Designing a nanobody against Brevundimonas acyl-CoA transferase

Target, acyl-CoA transferase from Brevundimonas: MTLHRHAVADALEALLKRVFPNAEVKRDAEAPSRPPAGGLVILRDSDPGEPEVTLSPLSYSYNHAFGVEIVSPSATGSHGLGDMLAELGEVIEGARDLGGLTEWLEATAPDLDDLAAAGAPSVATAMFDLIATYTIPSPLH

Starting nanobody, numbered sequentially along the chain: EVQLVESGGGLVQAGGSLRLSCVASGIDIEDRIMAWYRQPPGNERDWVATIYGDGIFVADSVKGRFTVSRDNAKNTLYLQMNSLEPEDTATYYCWDAEEVIWGQGTLVTVSS

Folding the sequences together gives this model.
Amino acid sequence: MTLHRHAVADALEALLKRVFPNAEVKRDAEAPSRPPAGGLVILRDSDPGEPEVTLSPLSYSYNHAFGVEIVSPSATGSHGLGDMLAELGEVIEGARDLGGLTEWLEATAPDLDDLAAAGAPSVATAMFDLIATYTIPSPLH
Amino acid sequence: EVQLVESGGGLVQAGGSLRLSCVASGIDIEDRIMAWYRQPPGNERDWVATIYGDGIFVADSVKGRFTVSRDNAKNTLYLQMNSLEPEDTATYYCWDAEEVIWGQGTLVTVSS
Repeated sequence: MTLHRHAVADALEALLKRVFPNAEVKRDAEAPSRPPAGGLVILRDSDPGEPEVTLSPLSYSYNHAFGVEIVSPSATGSHGLGDMLAELGEVIEGARDLGGLTEWLEATAPDLDDLAAAGAPSVATAMFDLIATYTIPSPLH
Repeated sequence: EVQLVESGGGLVQAGGSLRLSCVASGIDIEDRIMAWYRQPPGNERDWVATIYGDGIFVADSVKGRFTVSRDNAKNTLYLQMNSLEPEDTATYYCWDAEEVIWGQGTLVTVSS
């Protein structure tokens, strides 16, 4: 038995692995002190929040945010990060329904950790949400 | 290497039934997220139904009339279409989430 939210999470992970075949893709993990050379992507599930409830028929609509952290490939730094974000953006434009699991899939603007900051490591990171909008007939569906 | 091949389309009278097949090769379909889409003539491709594990998700426009299933031994995904309407006329495509690939499609024409 797979809850709808778990199917969404699994589909998001699959999409990230497809877009970033050279990166290590993890679920709900702490970022390591030394990231993989090909880059790192961490997908984090969260509370789907309060649904919008409609009647006739009874349905529950969620805007479920999944946290995403991307760490650039070690060889390319912020340039590689920019390429990864651009590619993901293009894929999302073609996958808004996530194989019918969502009504809409959207990324928030990333919070970027600038390499130029004093004392910062040479690693570039991005943090943002993937917001999956879906409607189910019950919260436990 | 990975292929999805749809079949079973054809001409059918309104109110009739048809079962489409999608045979996969190069992947094992068990527990994968797979879907059916359709593209009506002159229109955009629409989502029809998705299967993930034992979960089935169906578009409102076909709820109660269409269902999706799979036969893991035959590595085949099915779309059972009942109570067909002329509005169901479309090319139907099989889709796999992990490889992000499509089949070539199979045409279903529903006549009055």

All structures and binding outcomes here come from a model, and none has been measured.

Mutant 1. Variant Thr50Lys, in the binder's CDR2, is predicted to lower affinity. Neither it nor the starting design can be placed reliably on the target, so contacts cannot explain the difference. The starting design remains the running best.

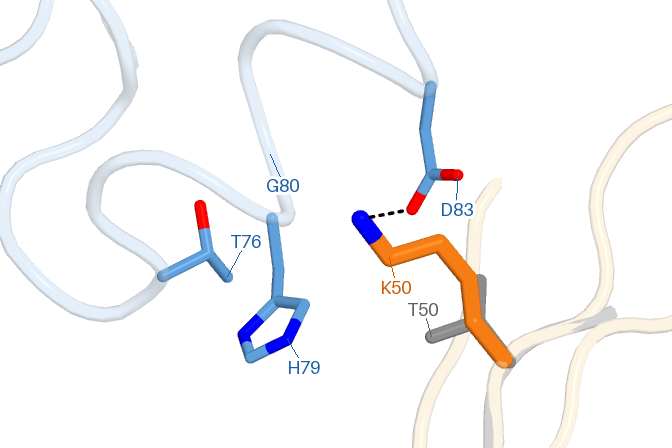
Thr50Lys, with the old binder laid onto the new pose, showing the old side chain in gray, the new in orange, and target Thr76, His79, Gly80 and Asp83 in blue. Each close-up shows one of several predicted models, with close polar atoms joined by dashes; a bond that most other predictions lack is treated as absent in the text.

Mutant 2. For Ala97Leu, in CDR3, the computed effect on binding is favorable. The binder now takes a defined position, with Leu97 against Ala11 on a target helix. Alanine leaves room on a helix face, and the longer leucine probably covers that nonpolar surface. The edit is carried forward.

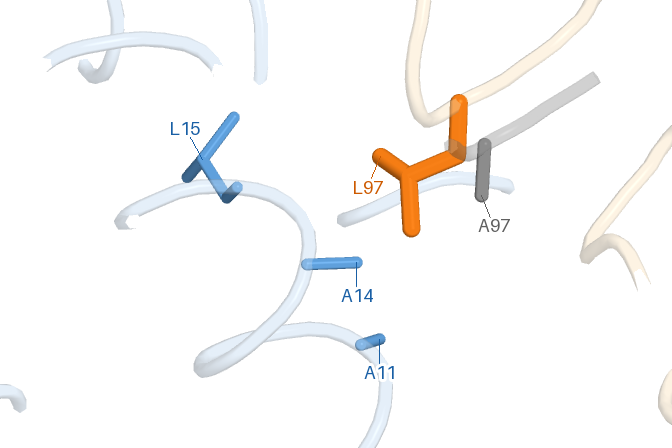
Ala97Leu beside target Ala11, Ala14 and Leu15.

Mutant 3. The predicted affinity conferred by Gly55Leu, in CDR2, exceeds that of the running best. Glycine makes no consistent contact, whereas leucine rests on Thr2 near the target's N terminus. Threonine has a methyl group as well as a hydroxyl, so a hydrophobic partner is plausible here. This edit is kept too.

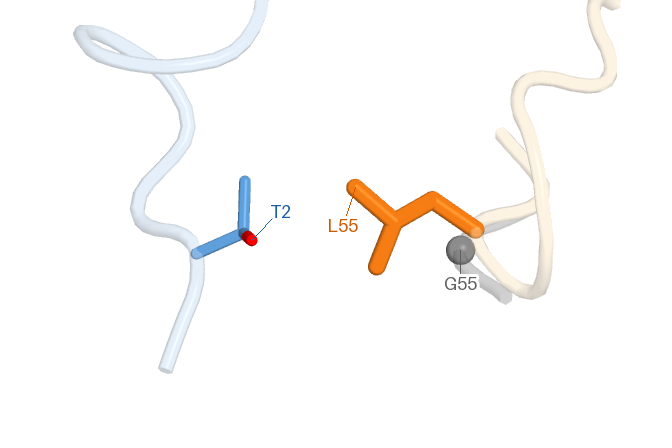
Gly55Leu beside target Thr2.

Mutant 4. Variant Glu98Asn, in CDR3, is modelled as roughly affinity-preserving. Glutamate only grazes target Arg18, and asparagine only grazes target Ala14 and Arg18. Removing a negative charge near an arginine might look costly, but this pair seems too loosely associated to matter. The running best keeps Glu98.

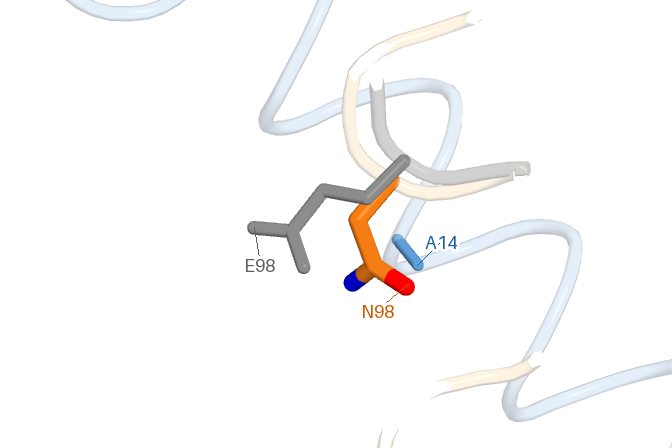
Glu98Asn beside target Ala14.

Mutant 5. For Tyr52Phe, in CDR2, the predicted effect on binding is strongly unfavorable. Both rings lie against target Ala7 and Asp10, but phenylalanine lacks the hydroxyl that hydrogen-bonds to Asp10. Elsewhere, binder Phe57 leaves target His4, while binder Glu98 settles against target Arg18. The missing hydrogen bond is the likeliest cause, and Tyr52 stays.

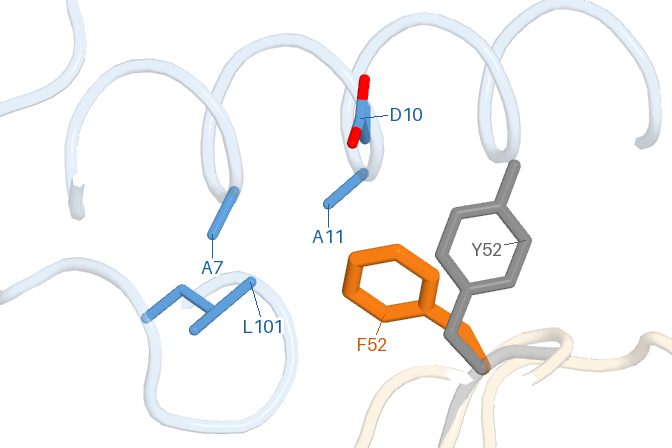
Tyr52Phe, with the old binder laid onto the new pose, near target Ala7, Asp10, Ala11 and Leu101.

Mutant 6. The computed affinity with Ile33Ala, in CDR1, trails that of the running best by a wide margin. Isoleucine sits against target Ala11, and with alanine the binder's placement becomes uncertain. This suggests that the branched hydrophobic side chain helps seat the binder on the helix. Ile33 is retained.

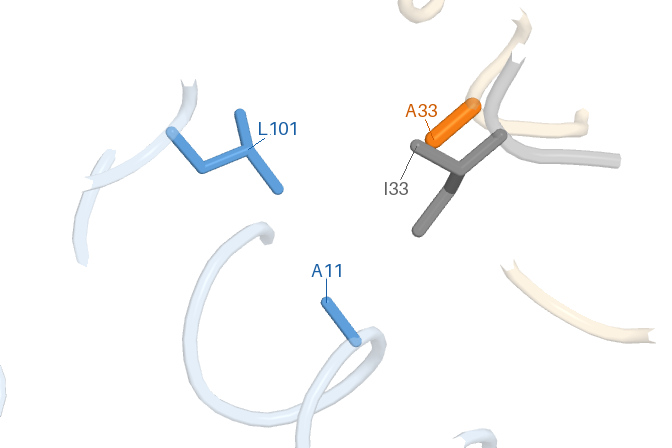
Ile33Ala with target Ala11 and Leu101.

Mutant 7. Variant Ala35Asn, in CDR1, is predicted to lower affinity sharply. Alanine just brushes target Gly99, yet the mutant has no dependable binding geometry. A light contact need not mean spare room: a larger, polar amide may crowd the target loop or disturb the binder's own packing. Ala35 stays.

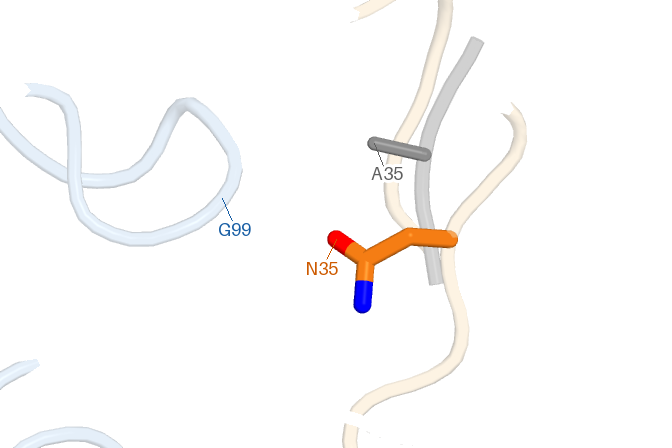
Ala35Asn with target Gly99.

Mutant 8. For Val100Leu, in CDR3, the modelled effect on binding is strongly favorable. Valine has no lasting contact, while leucine reaches the target's helical residues Leu15, Arg18 and Val91. The backbone of binder Glu99 also gains a hydrogen bond to target Arg18. One extra carbon apparently brings a hydrophobic patch within reach and helps settle the loop. The edit joins the running best.

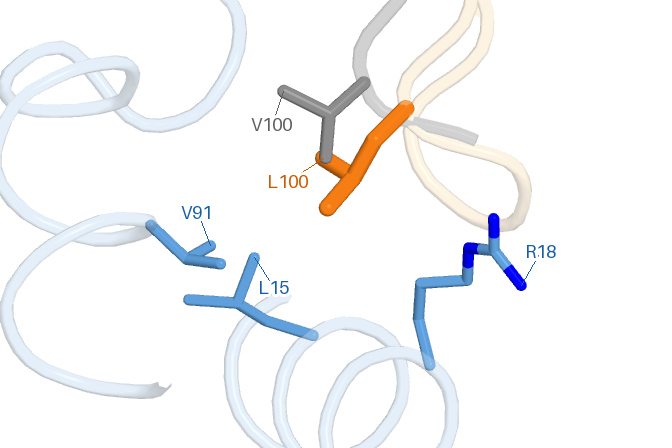
Val100Leu beside target Leu15, Arg18 and Val91.

Mutant 9. The expected affinity with Tyr52Ile falls far below that of the running best. Isoleucine still meets target Ala7 and picks up Leu101, but it gives up both the packing and the hydrogen bond with target Asp10. Nonpolar contact seems a poor substitute for that polar pairing, and the edit is dropped.

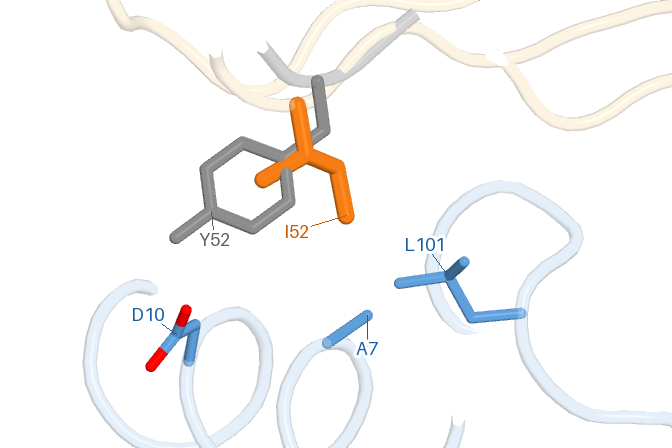
Tyr52Ile beside target Ala7, Asp10 and Leu101.

Mutant 10. Variant Phe57Lys, in CDR2, is predicted to enhance affinity. Phenylalanine lies against target His4 and Leu101. Lysine keeps the His4 contact and trades Leu101 for a hydrogen bond to the backbone of target Gly100, a job that suits its long stem and terminal amine. Binder Asp54 also gains contact with target Met1 and hydrogen bonds to the backbone and side chain of target Thr2, so some of the benefit may be indirect. The edit is carried forward.

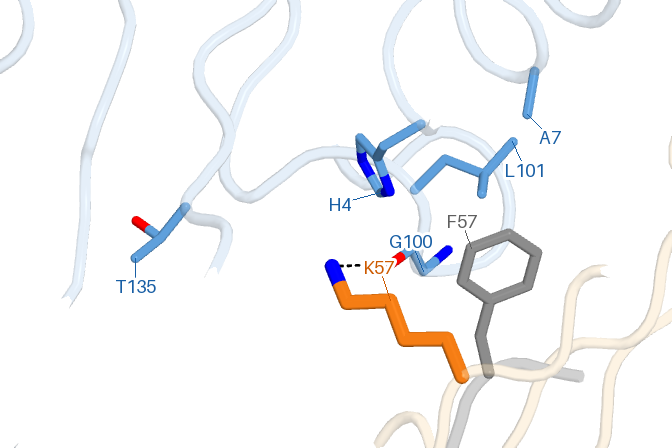
Phe57Lys among target His4, Ala7, Gly100, Leu101 and Thr135.

Mutant 11. For Leu97Trp, the computed effect on binding is unfavorable. Leucine touches target Ala11, Ala14 and Leu98. Tryptophan spreads over target Ala11, Leu15, Ala95, Leu98 and Gly99 and hydrogen-bonds to the Ala11 backbone. However, binder Trp95 loses target Gly99, and binder Leu100 loses target Leu15. The big ring appears to gain its contacts at its neighbors' expense, so the binder keeps Leu97.

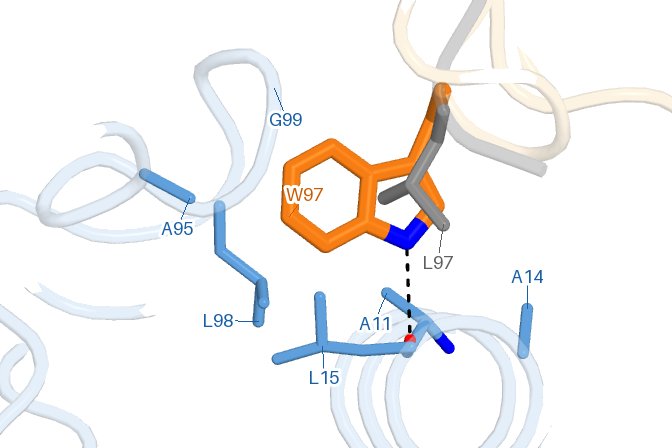
Leu97Trp among target Ala11, Ala14, Leu15, Ala95, Leu98 and Gly99.

Mutant 12. The predicted affinity conferred by Thr50Asp lags far behind that of the running best. In the current complex, threonine hydrogen-bonds to the backbone of target Gly99, and with aspartate no convincing complex emerges. A carboxylate cannot donate a hydrogen bond as a hydroxyl can, and burying its charge is probably costly. Thr50 remains.

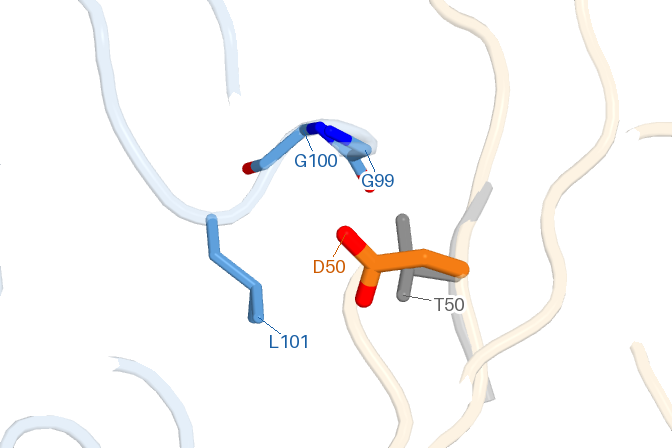
Thr50Asp, with the mutant laid onto the earlier design's pose, near target Gly99, Gly100 and Leu101.

Mutant 13. Variant Ile33Tyr is modelled as strongly affinity-lowering. Tyrosine keeps isoleucine's contacts with target Ala11 and Leu101, adds target Gly99, and hydrogen-bonds to the backbone of target Leu98. Meanwhile, binder Leu97 loses its hold on that same Leu98. The contacts alone do not explain so large a drop, though together with the alanine result it suggests a space sized for isoleucine, which stays.

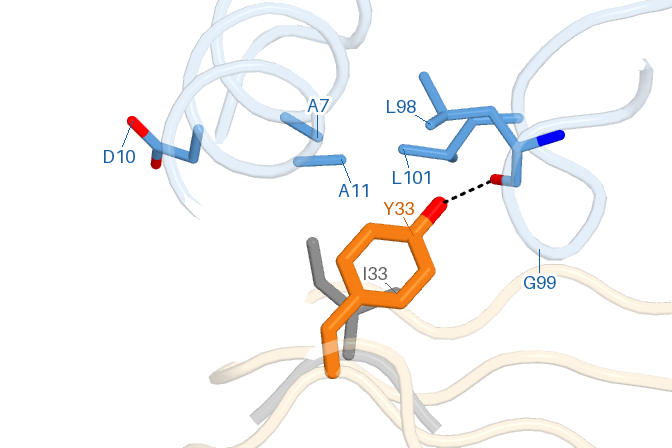
Ile33Tyr among target Ala7, Asp10, Ala11, Leu98, Gly99 and Leu101.

Mutant 14. For Tyr52Trp, the expected effect on binding is very unfavorable. Tryptophan covers target Ala7 and Asp10 and extends to Thr2, but the hydrogen bond to Asp10 is gone. Binder Ile33 also parts from target Leu101, and binder Asp54 loses its packing with target Met1 and its bond to the Thr2 backbone. Every replacement tried for Tyr52 loses the Asp10 bond, which points to the hydroxyl as the key feature. Tyrosine is kept.

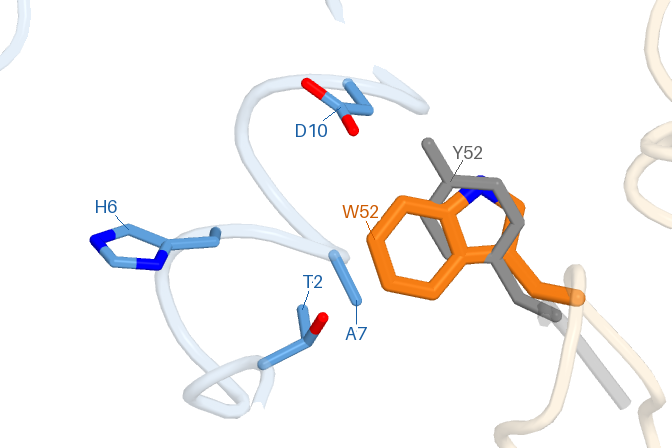
Tyr52Trp beside target Thr2, His6, Ala7 and Asp10.

Mutant 15. The computed affinity with Leu97Phe trails that of the running best. Phenylalanine preserves the contacts with target Ala11, Ala14 and Leu98 and adds Leu15, while binder Leu55 gains target His4. As with tryptophan, though, binder Leu100 loses target Leu15. Both aromatic rings seem to compete for surface that Leu100 already covers, and the edit is set aside.

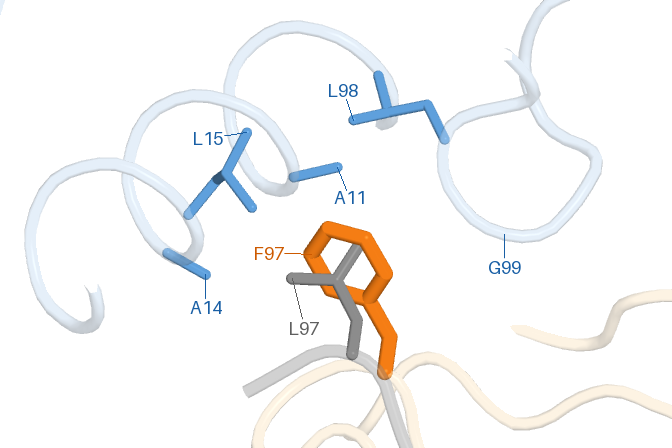
Leu97Phe among target Ala11, Ala14, Leu15, Leu98 and Gly99.

Mutant 16. Variant Trp95Ser, in CDR3, is predicted to reduce affinity. Tryptophan lies against target Gly99, whereas serine makes no persistent contact. Binder Leu97 shifts from target Ala14 to Gly99, and binder Glu98 takes up Ala14. Glycine leaves the backbone open to a broad ring, and the rearrangement apparently does not replace that cover. Trp95 stays.

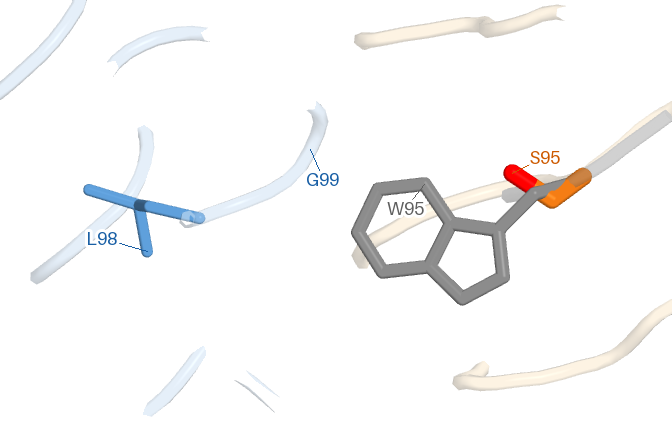
Trp95Ser beside target Leu98 and Gly99.

The overall best is mutant 10, which combines Gly55Leu, Phe57Lys, Ala97Leu and Val100Leu. It is predicted to bind far better than the starting design, and its interface is modelled with confidence.

Final sequence: EVQLVESGGGLVQAGGSLRLSCVASGIDIEDRIMAWYRQPPGNERDWVATIYGDLIKVADSVKGRFTVSRDNAKNTLYLQMNSLEPEDTATYYCWDLEELIWGQGTLVTVSS

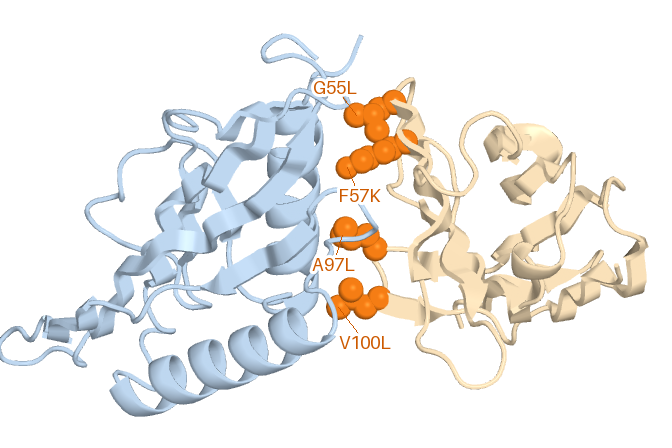
The whole final complex, with the target in pale blue, the binder in pale orange, and side chains that differ from the start as orange spheres.

On the target's helices, the predictions favor medium-sized aliphatic side chains: binder Ile33 and Leu97 around target Ala11, and binder Leu100 against target Leu15 and Arg18, supported by the bond from the binder's Glu99 backbone to Arg18. At binder position 52 they favor tyrosine, whose ring covers target Ala7 while its hydroxyl bonds to target Asp10.

Along the target loop from Asp97 to Leu101, they favor hydrogen bonds to the backbone from binder Thr50 and Lys57, a broad ring at binder Trp95, and a small residue at binder position 35. The binder's framework Tyr37 and Trp47 also meet target Asp97 and Gly100, respectively, though neither is tested by an edit. At the target's N terminus, binder Leu55 supplies nonpolar contact and binder Asp54, also untested, supplies hydrogen bonds.

The predictions argue against either charge at binder position 50, replacing Tyr52, making Ile33 much smaller or larger, putting asparagine at 35, and shrinking Trp95. They also disfavor aromatic rings at binder position 97, where touching more of the target comes with lost contacts for the neighboring residues.